A phenylalanine on one helix of the endoribonuclease YbeY from Hyphobacterium marks the site studied here, a surface that continues across hydrophobic strands dotted with acidic side chains. The binder is a helical miniprotein of 88 residues. Every structure and every shift in binding described here is computed from predicted interfaces, not measured.

Target sequence: MTPSFDLIVDAENWPPEDELLRVGGQAISSSLATLGLESSDAFCLLFTDDAEMQALNTQFRDKPSATNVLAFPAAASDAGFLGDIALGQETVFREAKEKSIPVIHHIAHLVVHGFLHLQGYDHQTEAEAEQMESLERLALQNMGIADPYEGDQQ

Starting binder: MSRSEFLSAMGEVMRQFLRGVKNAKNIEEFTNLGFRLVMRFLRLIRLMKKNGLDVEEARERLYTFMKILAKLKPEFRALQARERERER

Computed backbone of the complex, before any changes:
């Protein structure tokens, strides 16, 4: 357990908590390194199910759908805290199967993705999407995780 | 910690949220504070489960707080509109 983040697991089929702690911590550390940043700020990771993700998305984003990851930056008054990231189990597992990758690698990718959103990155344009994808690839490479876009037929 | 102490800690989380909301400048900050409140409640409920405590009352409080958050949201949309008027 690292002192820099809290872990909440409230769905049954996620990988073991010690693996989630390791991959979550590595994803954040690698993302900071990729961005050239140093931080001891805290963050929180929630590993939940699609039903809870839909409830959170509806309550806080006014969108009545489930999603794979949600990120909520800390308020300015909350010094020492980066924000919260939540992942939905069924969608994450389905996507990993569709991509033919280990679920733990997909989790790492989505935590990196959520962290980049906490840092203000977005993907509303093609240029923004390419930038985020490039940073995600670098962060995963620093974790020793294969480029999730390698071998794309596209 | 006893169940009563966990429920008291939930009250402290709510008070921290209300203090933070007073300084929120827009709907996005309000939303992020609300989400953090929910995350802190879920953490307390998880700790109660780890200690073998019944969590039904804590879950009921979480649902109550989510209803409170929904009622406060229109007030913060009005704040956001007021900020836009000052910028024009």
């Amino acid at each position: 357990m690292t002192p820099s983040f809290d872990l909440i697991v409230d769905a049954e089929n996620w990988p073991p908590e010690d693996e989630l702690l390791r991959v979550g911590g590595q994803a954040i550390s690698s993302s900071l390194a990729t961005l050239g940043l140093e931080s001891s700020d805290a963050f929180c990771l929630l590993f939940t199910d699609d039903a809870e993700m839909q409830a959170l998305n509806t309550q806080f984003r006014d969108k009545p759908s489930a999603t794979n990851v949600l990120a909520f930056p800390a308020a300015a008054s909350d010094a020492g805290f980066l924000g919260d990231i939540a992942l939905g189990q069924e969608t994450v597992f389905r996507e990993a199967k569709e991509k033919s990758i280990p679920v733990i690698h997909h989790i790492a990718h989505l935590v990196v993705h959520g962290f980049l959103h906490l840092q203000g990155y977005d993907h509303q344009t093609e240029a923004e999407a390419e930038q985020m994808e490039s940073l995600e690839r670098l962060a995963l490479q620093n974790m020793g995780i294969a480029d999730p876009y390698e071998g794309d037929q596209q | 910690m006893s169940r009563s102490e966990f429920l008291s800690a939930m009250g402290e989380v709510m008070r921290q949220f209300l203090r933070g909301v007073k300084n929120a400048k827009n709907i996005e900050e309000f939303t992020n504070l609300g989400f953090r409140l929910v995350m802190r409640f879920l953490r307390l409920i998880r700790l109660m489960k780890k200690n073998g405590l019944d969590v039904e009352e804590a879950r009921e409080r979480l649902y109550t707080f989510m209803k409170i958050l929904a009622k406060l949201k229109p007030e913060f949309r009005a704040l956001q509109a007021r900020e836009r008027e000052r910028e024009r």

The binder's second helix lies across the site, with its F35 against the target's L56, F60, F72 and D84, while its third helix meets the target's Q59, F60 and D62. Each trial alters the best design so far, called the template. All changes are in the binder.

## Trial 1: R43K

If R43K is made, binding to the target is predicted to be better. On helix 2, arginine forms a salt bridge with the target's D6 and rests against its I8. Lysine keeps both interactions and also packs against D6. Its slimmer tip may fit this strand more closely, although the contacts differ little. K43 enters the template.

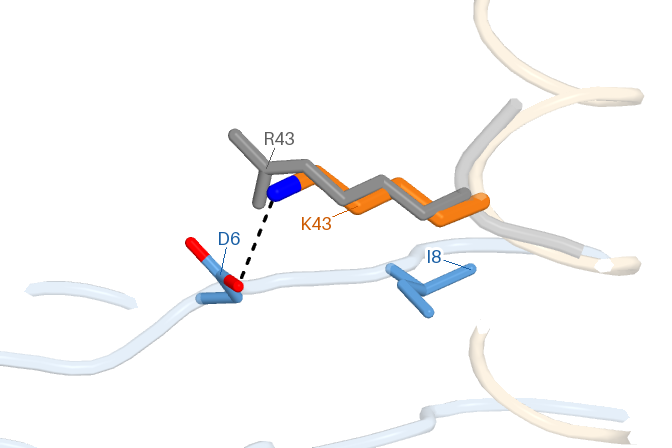
R43K beside the target's D6 and I8, with the old side chain in gray, the new one in orange and target residues in blue. Here and below, any dashes link polar atoms that lie close in one sampled model; the description keeps to bonds found in a majority of the models.

## Trial 2: N32T, L33A, F35T, R36I

The binder bearing N32T, L33A, F35T and R36I falls far below the template in predicted binding. In the template, these helix 2 residues hydrogen-bond to the backbone of the target's P73 (N32), touch its A75 (L33), cover its F60 and F72 (F35) and pair with its D84 (R36). The variant cannot be placed reliably on the target. Losing an aromatic ring and a charge together is a plausible cause, but no single change can be blamed. The template stands.

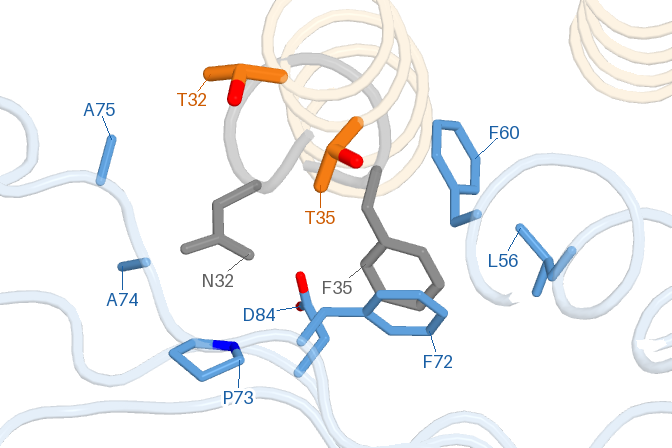
F35T and N32T near the target's L56, F60, F72, P73 and D84.

## Trial 3: E29S, V38I, M39Y, R46W

Computed against the template, E29S, V38I, M39Y and R46W together are strongly negative for binding. Along helix 2, E29 grazes the target's A75 and A76, V38 meets its F60, M39 lies on its C44, L46 and D84, and R46 pairs with its E17. The variant's position is uncertain, so its contacts are unknown. The larger side chains may crowd the interface, and the set is discarded.

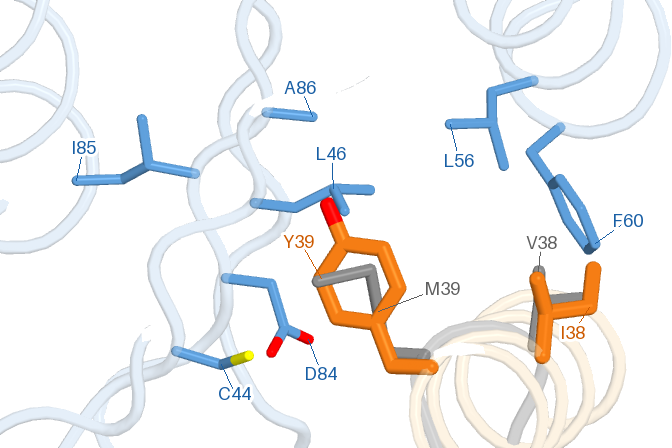
M39Y and V38I near the target's C44, L46, L56, F60 and D84.

## Trial 4: E29L, M39I, R46L

With E29L, M39I and R46L, binding is expected to be much poorer. Leucine at binder position 46 cannot replace arginine's salt bridge to the target's E17, and isoleucine puts a rigid branch where flexible M39 lay on the target's strands. Either could contribute, as could the lost charge at position 29, but no dependable model of the complex emerges to distinguish them. The template is kept.

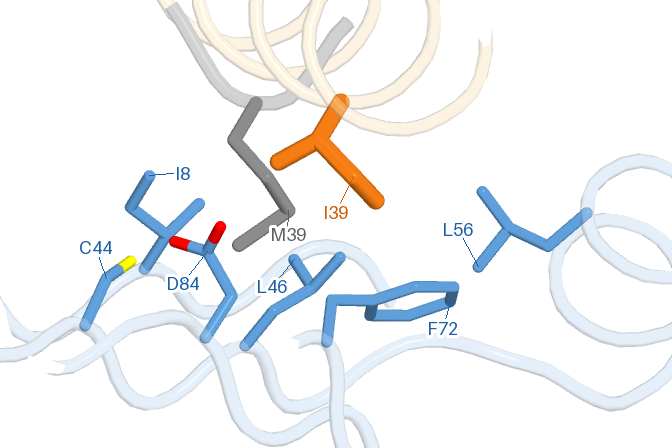
M39I among the target's I8, C44, L46, F72 and D84.

## Trial 5: F35T

The binder bearing F35T alone underperforms the template in the prediction. Phenylalanine spans the target's L56, F60, F72 and D84, whereas with threonine the binder has no well-defined placement. A short, polar side chain probably cannot fill this largely hydrophobic patch. The single change shows that F35 matters in its own right, and it stays.

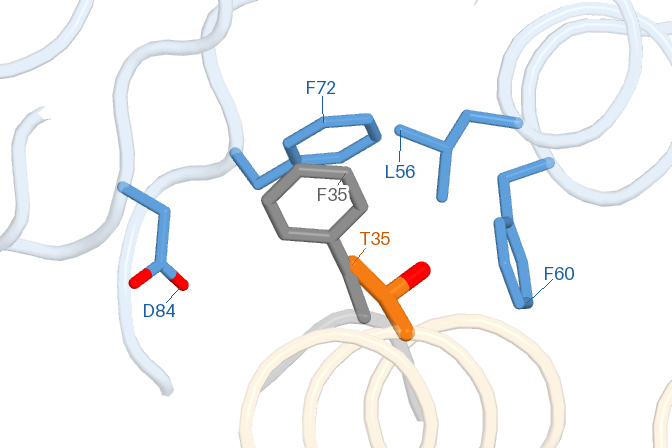
F35T facing the target's L56, F60, F72 and D84.

## Trial 6: E29P

For E29P, the computed outcome is strongly negative relative to the template. Glutamate only brushes the target's A75 and A76, so its contacts do not explain why the variant loses a reliable placement. Proline may disturb the start of helix 2. Serine and leucine here also accompanied large losses, though among other changes, so glutamate itself may matter to the binder's shape. E29 remains.

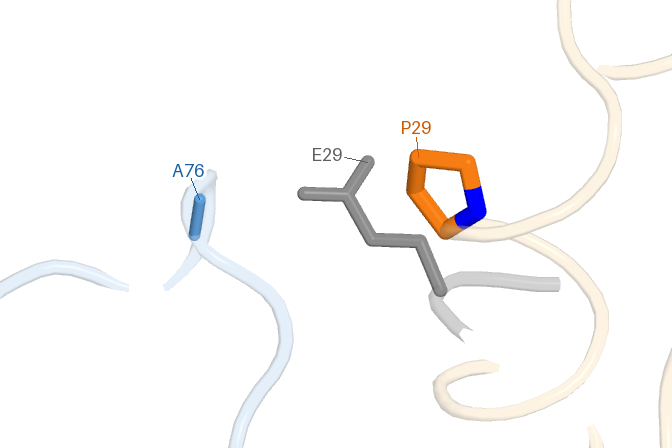
E29P near the target's A76, with the variant laid onto the earlier design's pose.

## Trial 7: R36N, L69T, A70T

If R36N, L69T and A70T are made, binding is likely to be poorer in the model. The binder's R36 lies against the target's F81 and pairs with its D84. On helix 3, L69 covers the target's Q59 and F60, and A70 just reaches that Q59. How the variant sits is unclear, but its short polar residues probably offer less cover for the aromatic rings. None is retained.

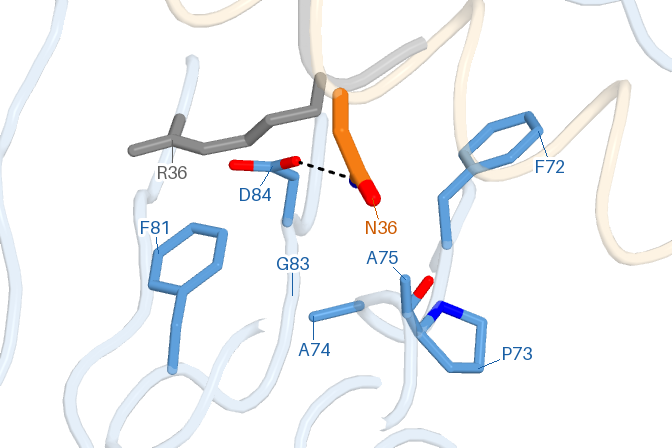
R36N near the target's F72, P73, F81 and D84.

## Trial 8: L62K

The binder bearing L62K is predicted to perform like the template. Leucine, on helix 3, has no lasting contact with the target. Lysine forms a salt bridge with the target's E52, and the binder's L42 settles against the target's L46. An exposed salt bridge competes with water, which may explain why the new contacts bring no clear gain. The template is unchanged.

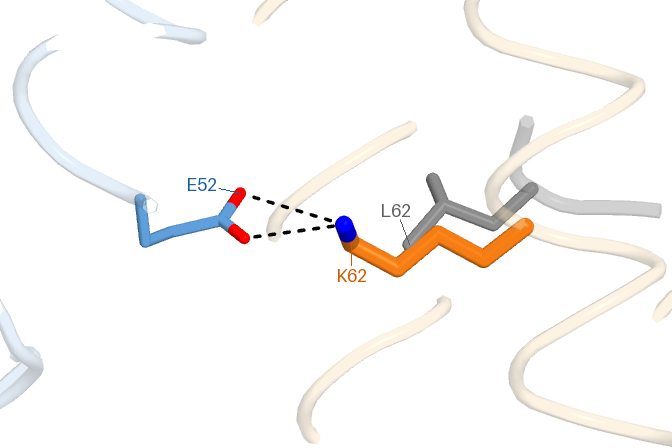
L62K beside the target's E52.

## Trial 9: G20K, T31N, L42F

Compared with the template, G20K, T31N and L42F together are computed to be strongly positive for binding. On helix 1, lysine reaches the target's D78, where glycine made no steady contact. N31 trades threonine's packing on the target's F72 for a hydrogen bond to the backbone of its F60, while still touching that residue. F42 lies against the target's I8, D10, L46 and E52, which leucine only skimmed.

Elsewhere, the binder's R59 gains a salt bridge to the target's D10, and its Y63 a hydrogen bond to the target's E52. Fuller packing and added polar contacts may both contribute. All three changes enter the template.

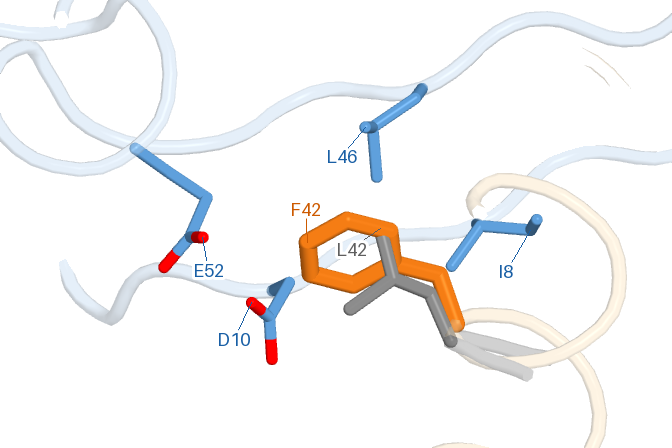
L42F among the target's I8, D10, L46 and E52.

## Trial 10: K73Q

With K73Q, predicted binding is poorer. Both side chains hydrogen-bond from helix 3 to the backbone of the target's Q59, but neutral glutamine gives up lysine's salt bridge to the target's D62. The binder's R46 also shifts its backbone partner from the target's V9 to L7. The missing charge beside an acidic loop is a reasonable explanation, and K73 stays.

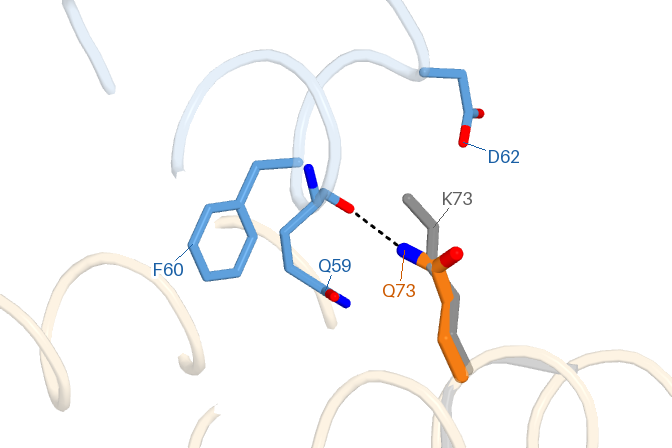
K73Q near the target's Q59, F60 and D62.

## Trial 11: R46Y

The binder bearing R46Y outperforms the template in the model. Arginine rests on the target's I8 and V9, hydrogen-bonds to the V9 backbone and forms a salt bridge with its E17. Tyrosine keeps the packing, extends it to E17 and hydrogen-bonds to that glutamate.

A flat ring with a polar tip seems to suit a hydrophobic strand bordered by an acid. The leucine and tryptophan tried earlier lack this hydroxyl, though neither was tested alone. Y46 joins the template.

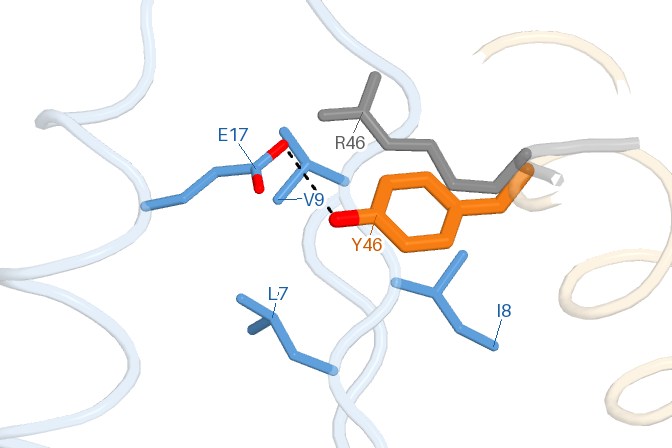
R46Y beside the target's L7, I8, V9 and E17.

## Trial 12: R36H, M39V, L69I

The computed effect of R36H, M39V and L69I on the template is positive for binding. Histidine replaces arginine's salt bridge to the target's D84 with a hydrogen bond and keeps contact with its F81. It also reaches the target's F72, G83 and P73 backbone. V39 holds the target's C44 and D84 but releases its L46, while I69 holds its F60 but releases its Q59.

The binder's F35, V38 and R40 gain contact with the target's L70, L56 and F81, respectively, although its K20 loses the target's D78 and its F42 the target's I8. The more compact side chains may let helix 2 sit closer. The three changes are carried forward together.

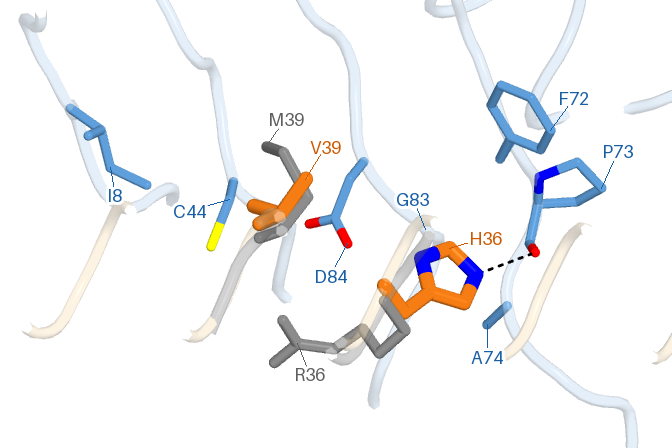
R36H and M39V near the target's C44, F72, P73, G83 and D84.

## Trial 13: F35Q, H36F, F42L

If F35Q, H36F and F42L are made, binding is expected to be poorer. Q35 still touches the target's F60 and F72 and hydrogen-bonds to its D84, but leaves its L56 and L70. F36 cannot make histidine's hydrogen bonds and meets only the target's F81, while L42 scarcely reaches the surface that F42 covered. The binder's V38, V39 and R40 also lose contacts, suggesting a looser fit along helix 2. The template stands.

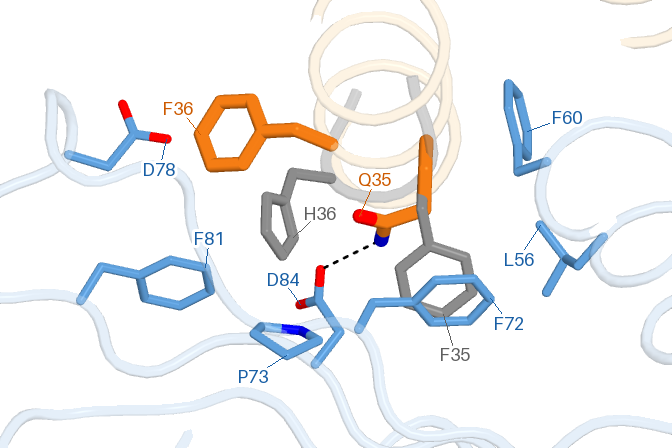
F35Q and H36F near the target's L56, F60, F72, F81 and D84.

## Trial 14: H36K, V38M, R40L

The binder bearing H36K, V38M and R40L does far worse than the template in the prediction. K36 pairs with the target's D84 and touches its F81, but gives up its F72, P73 and G83. M38 meets the target's L56 and F60, just as valine did. L40 loses arginine's contacts with the target's F81 and D84, and the binder's K43 no longer packs against the target's D6. The new salt bridge apparently cannot offset these losses, and the set is dropped.

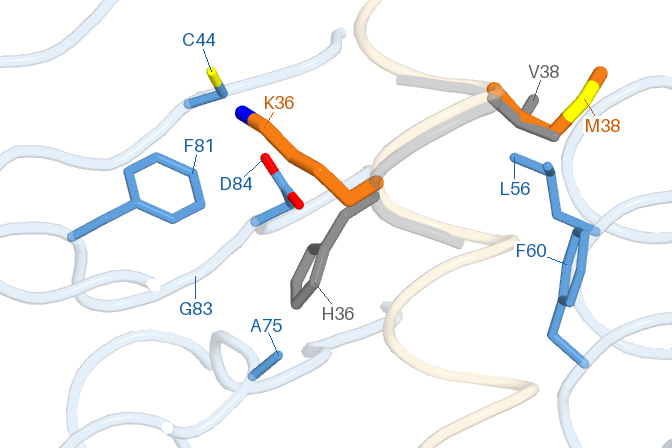
H36K and V38M near the target's L56, F60, F81, G83 and D84.

## Trial 15: F35L, A70V, K73R

Set against the template, F35L, A70V and K73R give a computed outcome that is strongly negative. L35 keeps the target's L56, F60 and F72 but falls short of its L70 and D84. V70 gains a firmer contact with the target's Q59, and R73 keeps the bond to that residue's backbone but misses the target's D62. The binder's H36 and R40 also lose contacts around the target's D84. Hydrophobicity alone may be insufficient at position 35, though the other changes cloud that inference. None is kept.

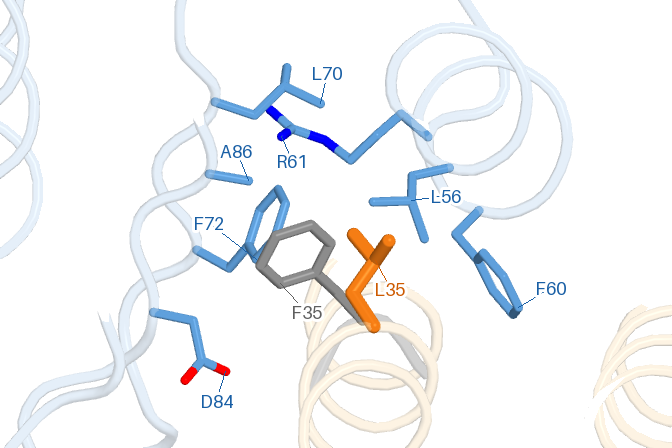
F35L among the target's L56, F60, L70, F72 and D84.

## Trial 16: F35E, M66I, K73R

With F35E, M66I and K73R, modelled binding is poorer. E35 touches the target's F60 and F72 and finds a salt bridge with its R61, but abandons its L56, L70 and D84. I66 keeps a backbone hydrogen bond to the target's Q59 while losing methionine's contact with its A55. R73 this time preserves lysine's interactions and adds the target's F60, and the binder's H36 and V39 gain contacts with the target's F72. A charge in the hydrophobic patch may cost more than these additions repay. The template is retained.

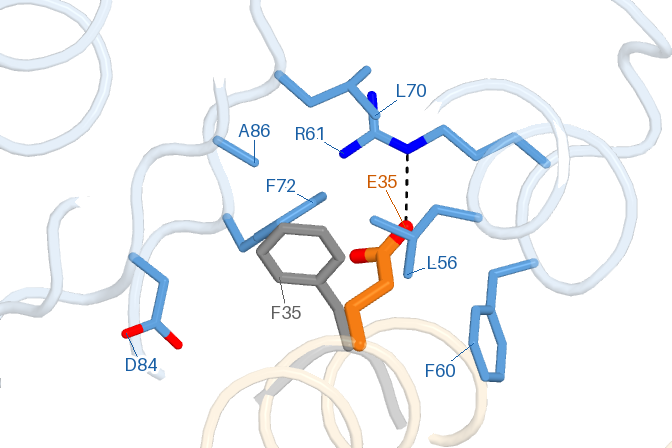
F35E among the target's L56, F60, R61, F72 and D84.

## Trial 17: N23E, N32A, K49R, L62K

The binder bearing N23E, N32A, K49R and L62K is predicted to outperform the template. Position 23, on helix 1, stays clear of the target. A32 nestles against the target's F72 and A75, where asparagine only grazed its F72 and P73. R49 preserves lysine's salt bridge to the target's D10, and K62 adds one to its E52.

The binder's K20 regains the target's D78, and its N31 and L33 meet the target's F72 and A75, respectively, while its H36 withdraws from the target's F72, P73 and G83. A small, helix-favoring alanine may help seat helix 2, but no change can be credited separately, and L62K alone was neutral on an earlier template. All four are carried forward.

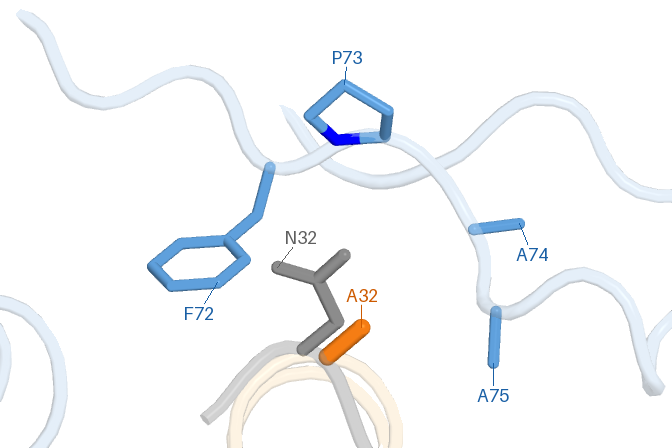
N32A beside the target's F72, P73, A74 and A75.

## The resulting design

The best design overall combines the changes from trials 1, 9, 11, 12 and 17. Its predicted binding is far better than that of the starting binder, and its interface is modelled with confidence.

Final binder: MSRSEFLSAMGEVMRQFLRKVKEAKNIEEFNALGFHLVVRFFKLIYLMRKNGLDVEEARERKYTFMKIIAKLKPEFRALQARERERER

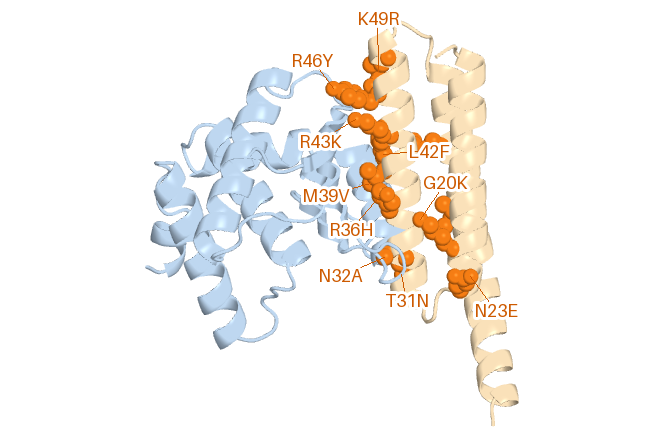
The whole final complex, with the target in pale blue, the binder in pale orange and the side chains that differ from the start as orange spheres.

## What the target favors

The predictions favor a helix that lays aromatic side chains across the target's hydrophobic surface. The binder's F35 covers the target's L56, F60, L70 and F72, its F42 covers the target's L46, and its Y46 lies on the target's I8 and V9 while bonding to E17. Around these, the favored designs use compact residues, namely A32, V38, V39 and I69, with H36 bonding to the target's D84. Apart from F35 and Y46, these preferences rest on grouped changes.

At the acidic rim, the predictions favor lysine at binder positions 43 and 73, although K73 keeps only its bond to the target's Q59 backbone in the final model. The binder's K20, R49, K50, R59 and K62 supply further salt bridges, but an added charge pair need not improve predicted binding.

The changes to avoid are replacement of F35, proline at position 29 and neutral glutamine at position 73. With less certainty, the predictions also discourage enlarging positions 38 and 39 or giving up the binder's H36 and R40 beside the target's F81 and D84.